Interviewer: What surface does this nanobody cover on the Listeria tail terminator?

Designer: A patch where a helix runs through a short loop into a strand, with another helix alongside. It offers exposed backbone, charged side chains and some nonpolar surface.

Interviewer: The target sequence is: MALKEQTILRDFVADVTGLVVRPIFDGIELKVDEKPFATIKLLNDADFSSTKLKDSIESSELYEIVVYPTSNKEQRTICENIKNKLSCASFDEFTVADNIGVQPVGPESPADLLDYHRAYISVTITKRTNRRN

The starting nanobody is: QVQLQESGGGLVQAGGSLRLSCAAAGRTSSVRAVGWFRQAPGKEREFVGTMNLVIDLTYYADSVKGRFIISRDNAKNTVYLQMNSLKPEDTAVYYCAARTPRAESWDEYDYWGQGTQVTVSS

Folding the sequences together gives this model.
Amino acid sequence: MALKEQTILRDFVADVTGLVVRPIFDGIELKVDEKPFATIKLLNDADFSSTKLKDSIESSELYEIVVYPTSNKEQRTICENIKNKLSCASFDEFTVADNIGVQPVGPESPADLLDYHRAYISVTITKRTNRRN
Amino acid sequence: QVQLQESGGGLVQAGGSLRLSCAAAGRTSSVRAVGWFRQAPGKEREFVGTMNLVIDLTYYADSVKGRFIISRDNAKNTVYLQMNSLKPEDTAVYYCAARTPRAESWDEYDYWGQGTQVTVSS
């Protein structure tokens, strides 16, 4: 699990939105009366050798940020802020890929008040780690 | 590293208004939201409202919605709570609190003021 990169990304999102951003690992309860907030979760990672001599590893990590706003206007404001700020940010620890996705996803049922106005943001990061230790 | 100081409390008749101030000092650039809370004697501290300073969103408890307004003055690093149509039930010590990016839950506020007393007489 890439907790260091997740923490850096979580803190950045919290900084640029002013929202509480909760890391999701297991059955953490999300409550509608705590809206607006966001969550972050690592969906996938993969390693590659970056040279023919196998002297470094490149990692690709896919994060899912879910925004739980109180309105569609909030959703647009929050999601635009996250996408624009991430696109312009530089991190010492990793590079943010420029294919950041934003997808609104509403509730499956009218009674599911948590999921109203919800949006998913997909963020891929890459990093390089040397093997010569 | 963030110091908060409330002011503007006092005694007011029911139906009246007060404006509380929450002045921030220190590393104020790390503050992302300011919350207002209150605590009446013998009761638990309750949420009043919050202002997200990054996206200018406000949120209020149902008990004060429509009567209380949070605003800010960025030049003075100050957040205000305008309390209108005050009721005796609004009598409490009012606290402001600041949230930084490290918060992982909605009720996690890193810095708190000392409180200011608001008393609403009938």

Numbering runs sequentially along each chain, without an antibody scheme. How do they meet?

Designer: The binder's CDR1 reaches target D15, CDR2 spans target T17, G18 and the neighboring helix, and CDR3 meets target R10, V20 and E34, among others. All structures and binding outcomes here are computed estimates, not measurements. Each round is compared with the template, the best design so far.

Interviewer: True or false: R32K/E104L would favor binding over the starting design.

Designer: True, by a large predicted margin, and it becomes the template. In CDR1, K32 keeps the salt bridge to target D15 but loses arginine's backbone hydrogen bond. In CDR3, L104 lies against target R10, whereas glutamate touched P23, and binder A103 loses its hydrogen bond to R10. Leucine may suit arginine's nonpolar stem, but neither mutation is tested alone.

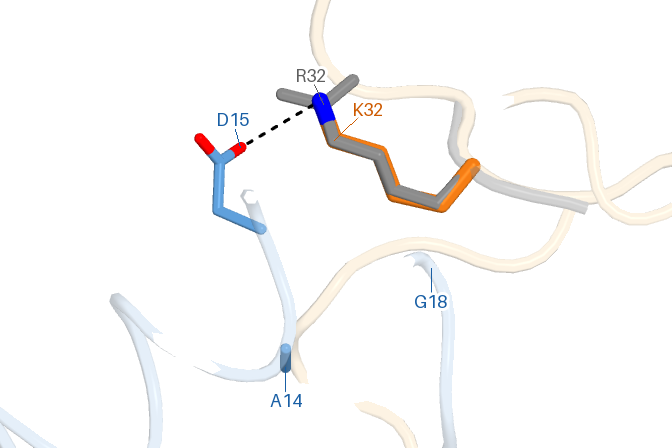
R32K near target A14, D15 and G18, with the old side chain gray, the new one orange and target residues blue. Each close-up shows one of several predicted models, with close polar atoms joined by dashes; the text counts only contacts that most of the models share.

Interviewer: Briefly, I55L/T58A and binding?

Designer: A predicted improvement, so both carry forward. In CDR2, L55 keeps contact with target I78 and trades T77 for T17, while position 58 makes no lasting contact either way. Leucine's shape may fit better, though A58 could act indirectly.

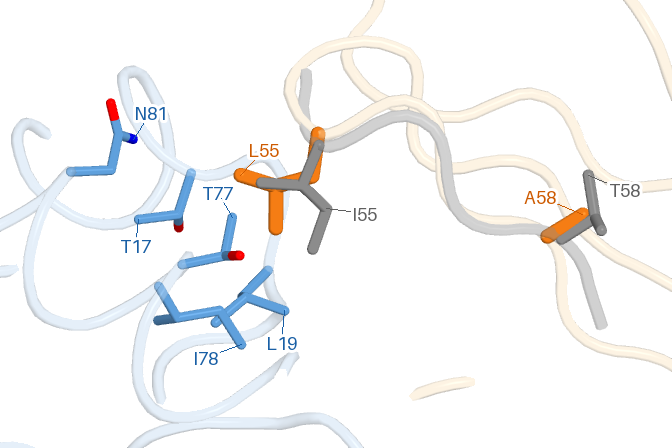
I55L/T58A with target T17, T77 and I78.

Interviewer: What happens when the binder carries L55Q/A103V?

Designer: Predicted binding deteriorates sharply, with no reliable docking, so the template stays. Glutamine puts a polar group where leucine met target T17 and I78. Valine also enlarges a CDR3 residue that only grazed target R10, V20 and V21. Either could be responsible.

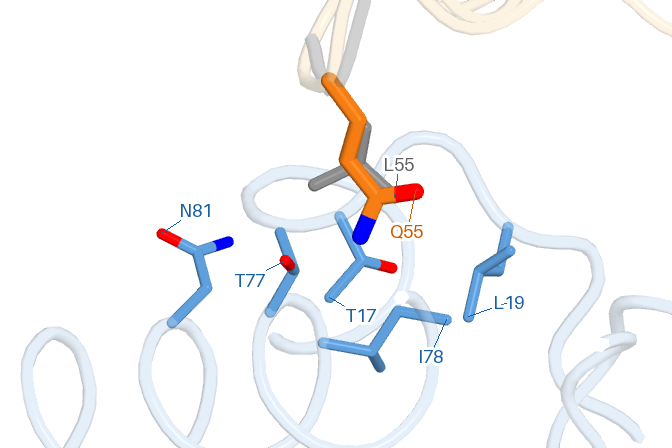
L55Q laid onto the earlier design's pose, near target T17 and I78.

Interviewer: Would K32G/R102W hurt binding?

Designer: Yes, it's predicted to hurt badly, leaving no dependable bound structure. Glycine cannot form the salt bridge to target D15, and bulky tryptophan replaces a CDR3 arginine that merely brushed target R10. Their effects can't be separated.

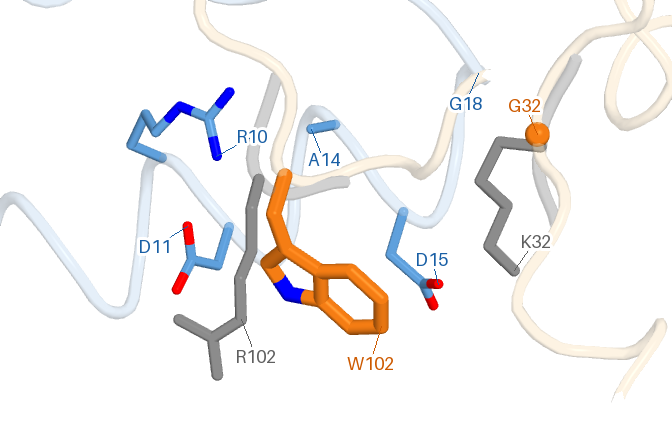
K32G/R102W with target R10, D15 and G18.

Interviewer: True or false: L57I/L104P would favor binding.

Designer: False; it is predicted to weaken it. In CDR2, I57 touches target E74 as leucine did. P104 loses the template's packing against target R10 and its backbone hydrogen bond to target R22. Proline lacks an amide hydrogen and restricts the loop, making it the likelier cause.

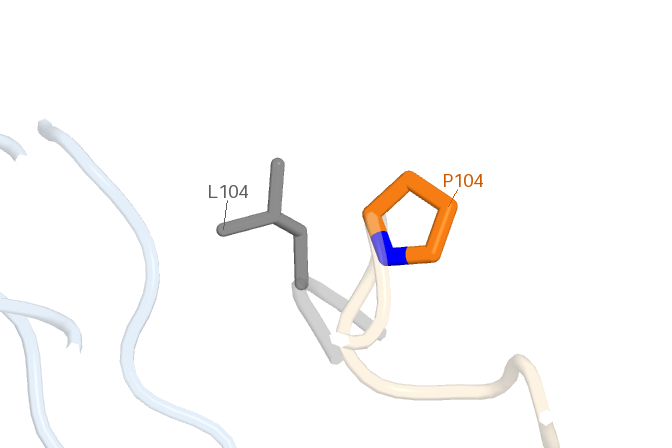
L104P, with the old binder laid onto the new pose and no target residue close enough to draw.

Interviewer: Briefly, L57E/R99P?

Designer: A severe predicted loss, with no convincing placement on the target. E57 would put a negative charge beside target E74. In CDR3, proline removes the arginine that hydrogen-bonds to target G18's backbone and rests on V20. Both are plausible causes.

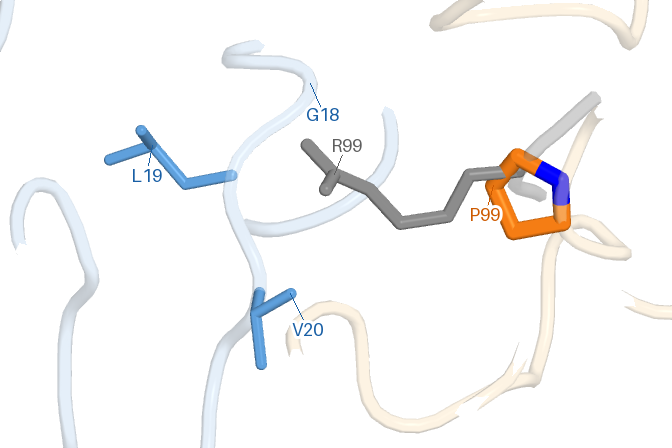
R99P laid onto the earlier design's pose, near target G18, L19 and V20.

Interviewer: What happens with K32L/L55F?

Designer: Binding is expected to fall steeply. L32 still touches target D15 and G18 but cannot form a salt bridge. F55 adds contact with target T77 and N81, yet binder N52 loses its hydrogen bond to target G18, and binder V54 and P101 lose some packing. The wider footprint apparently can't compensate.

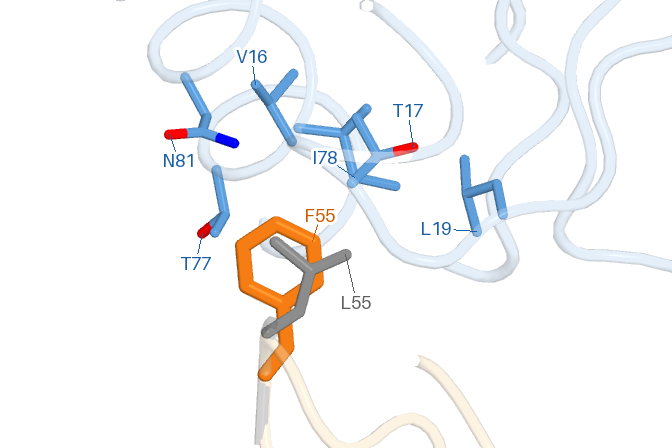
L55F with target T17, T77, I78 and N81.

Interviewer: Would R99Y/L104E hurt?

Designer: Yes, greatly, in the prediction. Y99 hydrogen-bonds to target L19's backbone instead of G18's, and E104 has no stable contact. The binder shifts: its W106 gains target P23 and F25, but its K32 loses packing on target D15 and G18, and its L57 leaves target E74.

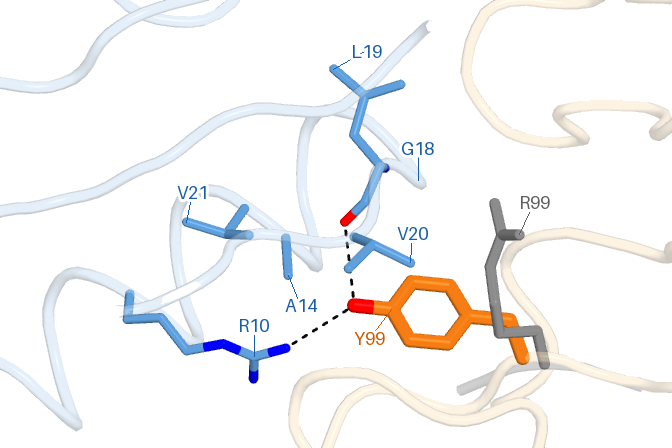
R99Y with target G18, L19 and V20.

Interviewer: True or false: Y59F/L104I would favor binding.

Designer: False; predicted binding is far weaker. In CDR2, F59 keeps target P36 and gains T70, but without a hydroxyl it loses the hydrogen bond to target E74. I104 keeps the backbone bond to target R22 while moving from R10 to P23. I suspect the missing hydroxyl, though it isn't isolated.

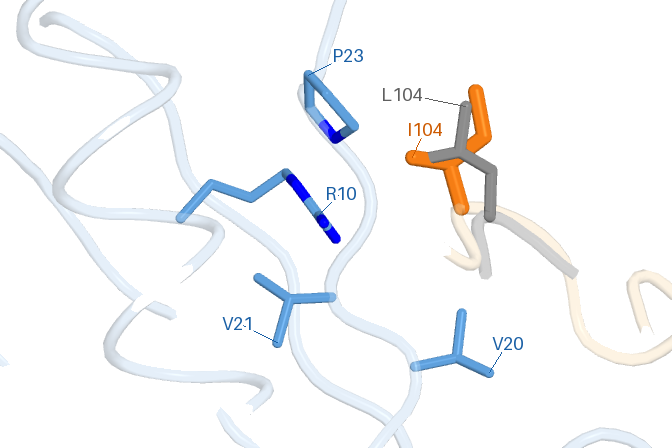
L104I with target R10, V20, V21 and P23.

Interviewer: Briefly, S29D/L57T?

Designer: It improves predicted binding and becomes the template. Position 29, in CDR1, has no persistent contact before or after, and T57 only skims target E74, which leucine lay against. A small polar residue may be more comfortable beside that acid, but the contacts don't explain the gain.

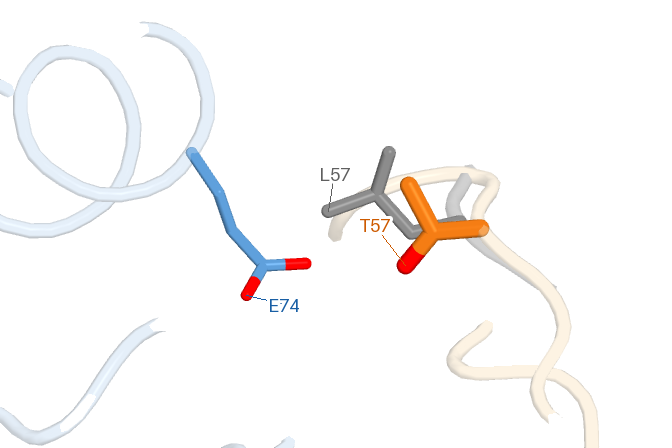
L57T beside target E74.

Interviewer: What happens with R99Y/A103Q?

Designer: Predicted binding drops a long way. Y99 hydrogen-bonds to target R10 and L19 instead of G18. Q103 loses the backbone bond to target R10 that alanine makes in this template, and binder K32, P101 and L104 all lose packing. Both pairings with tyrosine disturb other contacts, suggesting its ring fits poorly here.

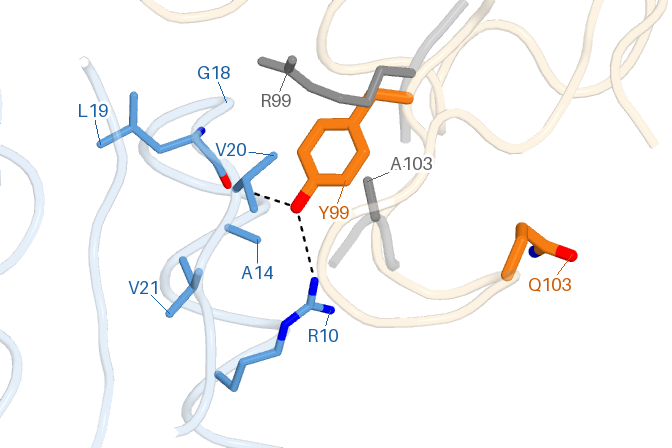
R99Y/A103Q with target R10, G18, L19 and V20.

Interviewer: Would K32R/T57R hurt?

Designer: No, likely no real effect, so the template stands. R32 keeps the salt bridge to target D15 and regains its backbone hydrogen bond, while R57 forms a salt bridge with target E74. Exposed charge pairs may only repay the cost of shedding water.

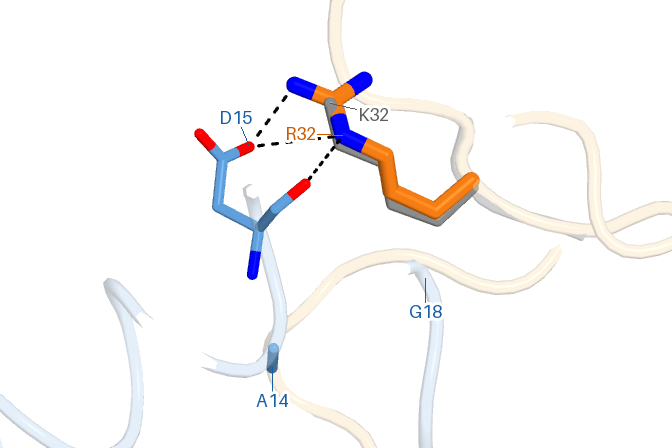
K32R with target A14, D15 and G18.

Interviewer: True or false: L55F/L104V would favor binding.

Designer: False; predicted binding is about unchanged, and neither is kept. F55 spreads from target I78 to T17, T77 and N81, and binder V54 trades target G18 for V16. V104 swaps packing on target R10 for a backbone bond to R22. Phenylalanine can evidently be tolerated, which points toward K32L in the earlier loss, although the template differs.

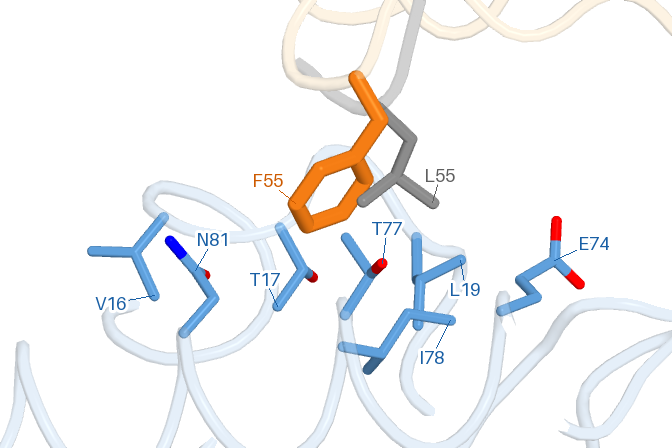
L55F with target V16, T17, T77, I78 and N81.

Interviewer: Briefly, L55Q/R102W?

Designer: A large predicted impairment, with no trustworthy complex. Glutamine replaces the leucine against target I78, and tryptophan replaces the arginine at the fringe of target R10. Each appeared in an earlier heavy loss, but neither appears alone.

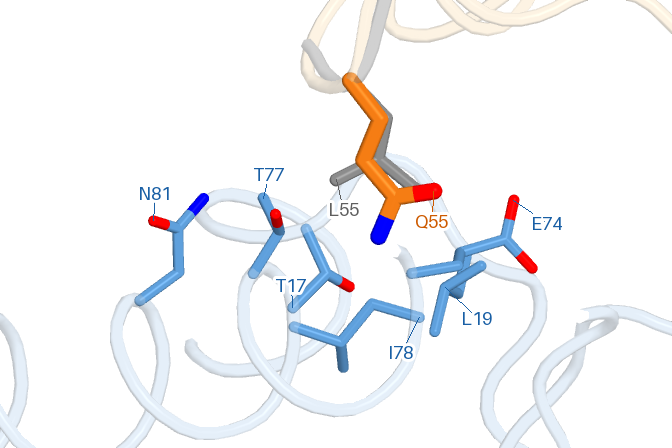
L55Q laid onto the earlier design's pose, near target T17, T77 and I78.

Interviewer: What happens with L55I/D56G?

Designer: Binding probably stays level, so the template is unchanged. I55 holds target I78 and adds E74 and T77, while position 56 stays out of regular contact. Being nonpolar seems to matter more at 55 than exact shape.

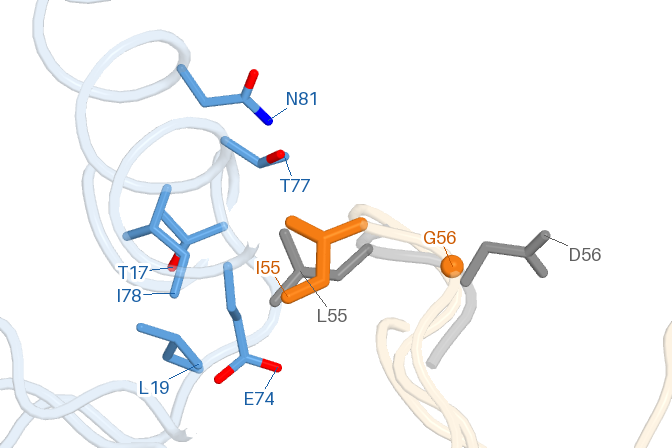
L55I/D56G with target E74, T77 and I78.

Interviewer: Would V54I/R99Q hurt?

Designer: Yes, a large loss is predicted. In CDR2, I54 covers target T17 and G18 just as valine did. The shorter, neutral Q99 loses the bond to target G18 and hardly reaches V20, and binder W106 loses its hydrogen bond to target E34. Losing arginine is the likelier explanation.

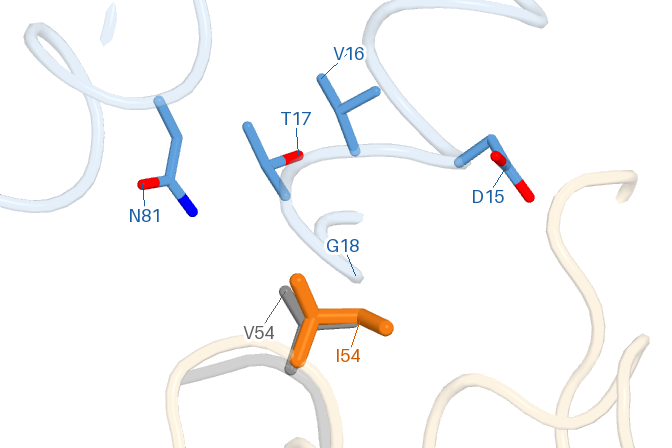
V54I with target T17 and G18.

Interviewer: True or false: T57A/L104Q would favor binding.

Designer: False; the prediction is much the same, and the template stays. A57 gives up a faint contact with target E74, and Q104 rests on target P23 instead of R10. So position 104 apparently needn't be hydrophobic.

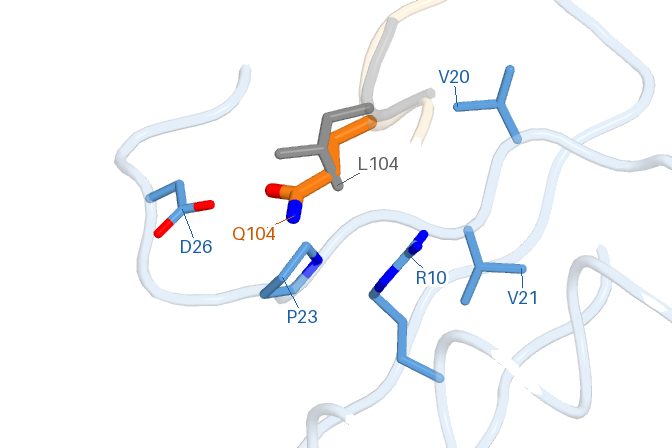
L104Q with target R10 and P23.

Interviewer: Briefly, K32R/L104R?

Designer: No real predicted effect, and neither is adopted. R32 again adds a backbone bond to target D15 alongside the salt bridge. R104 still lies against target R10 despite their like charges, perhaps because flexible side chains can keep their tips in water.

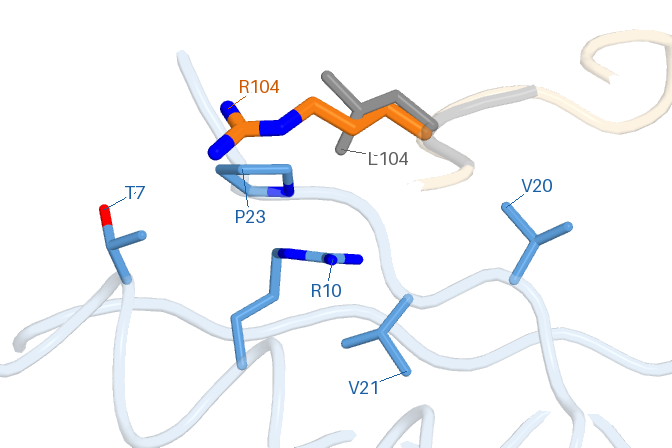
L104R with target R10, V20, V21 and P23.

Interviewer: Which design comes out best overall?

Designer: The one carrying S29D/R32K/I55L/L57T/T58A/E104L, with a confidently modelled interface and far better predicted binding than the start.

Its sequence is: QVQLQESGGGLVQAGGSLRLSCAAAGRTDSVKAVGWFRQAPGKEREFVGTMNLVLDTAYYADSVKGRFIISRDNAKNTVYLQMNSLKPEDTAVYYCAARTPRALSWDEYDYWGQGTQVTVSS

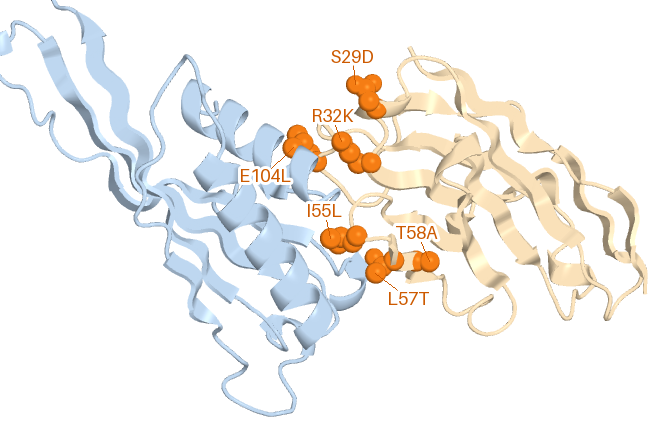
The final complex, with the target pale blue, the binder pale orange and side chains that differ from the start as orange spheres.

Interviewer: What does this target want from a binder?

Designer: With the caution that every mutation came paired, the predictions favor lysine or arginine at binder position 32 for target D15, arginine at 99 for target G18 and V20, a nonpolar residue at 55 for target I78, and tyrosine at 59 for target E74. Binder N52 and V54 cover target T17 and G18, the backbones of binder P101 and A103 bond to target R10, and binder W106 meets target E34.

Binder positions 57 and 104 are more forgiving, with threonine and leucine in the best design. The predictions argue against glutamate at either, proline at 104, glutamine at 55, tryptophan at 102 and larger side chains at 103. Above all, they disfavor giving up the positive charge at 32, R99 or the hydroxyl of Y59, even in exchange for new contacts.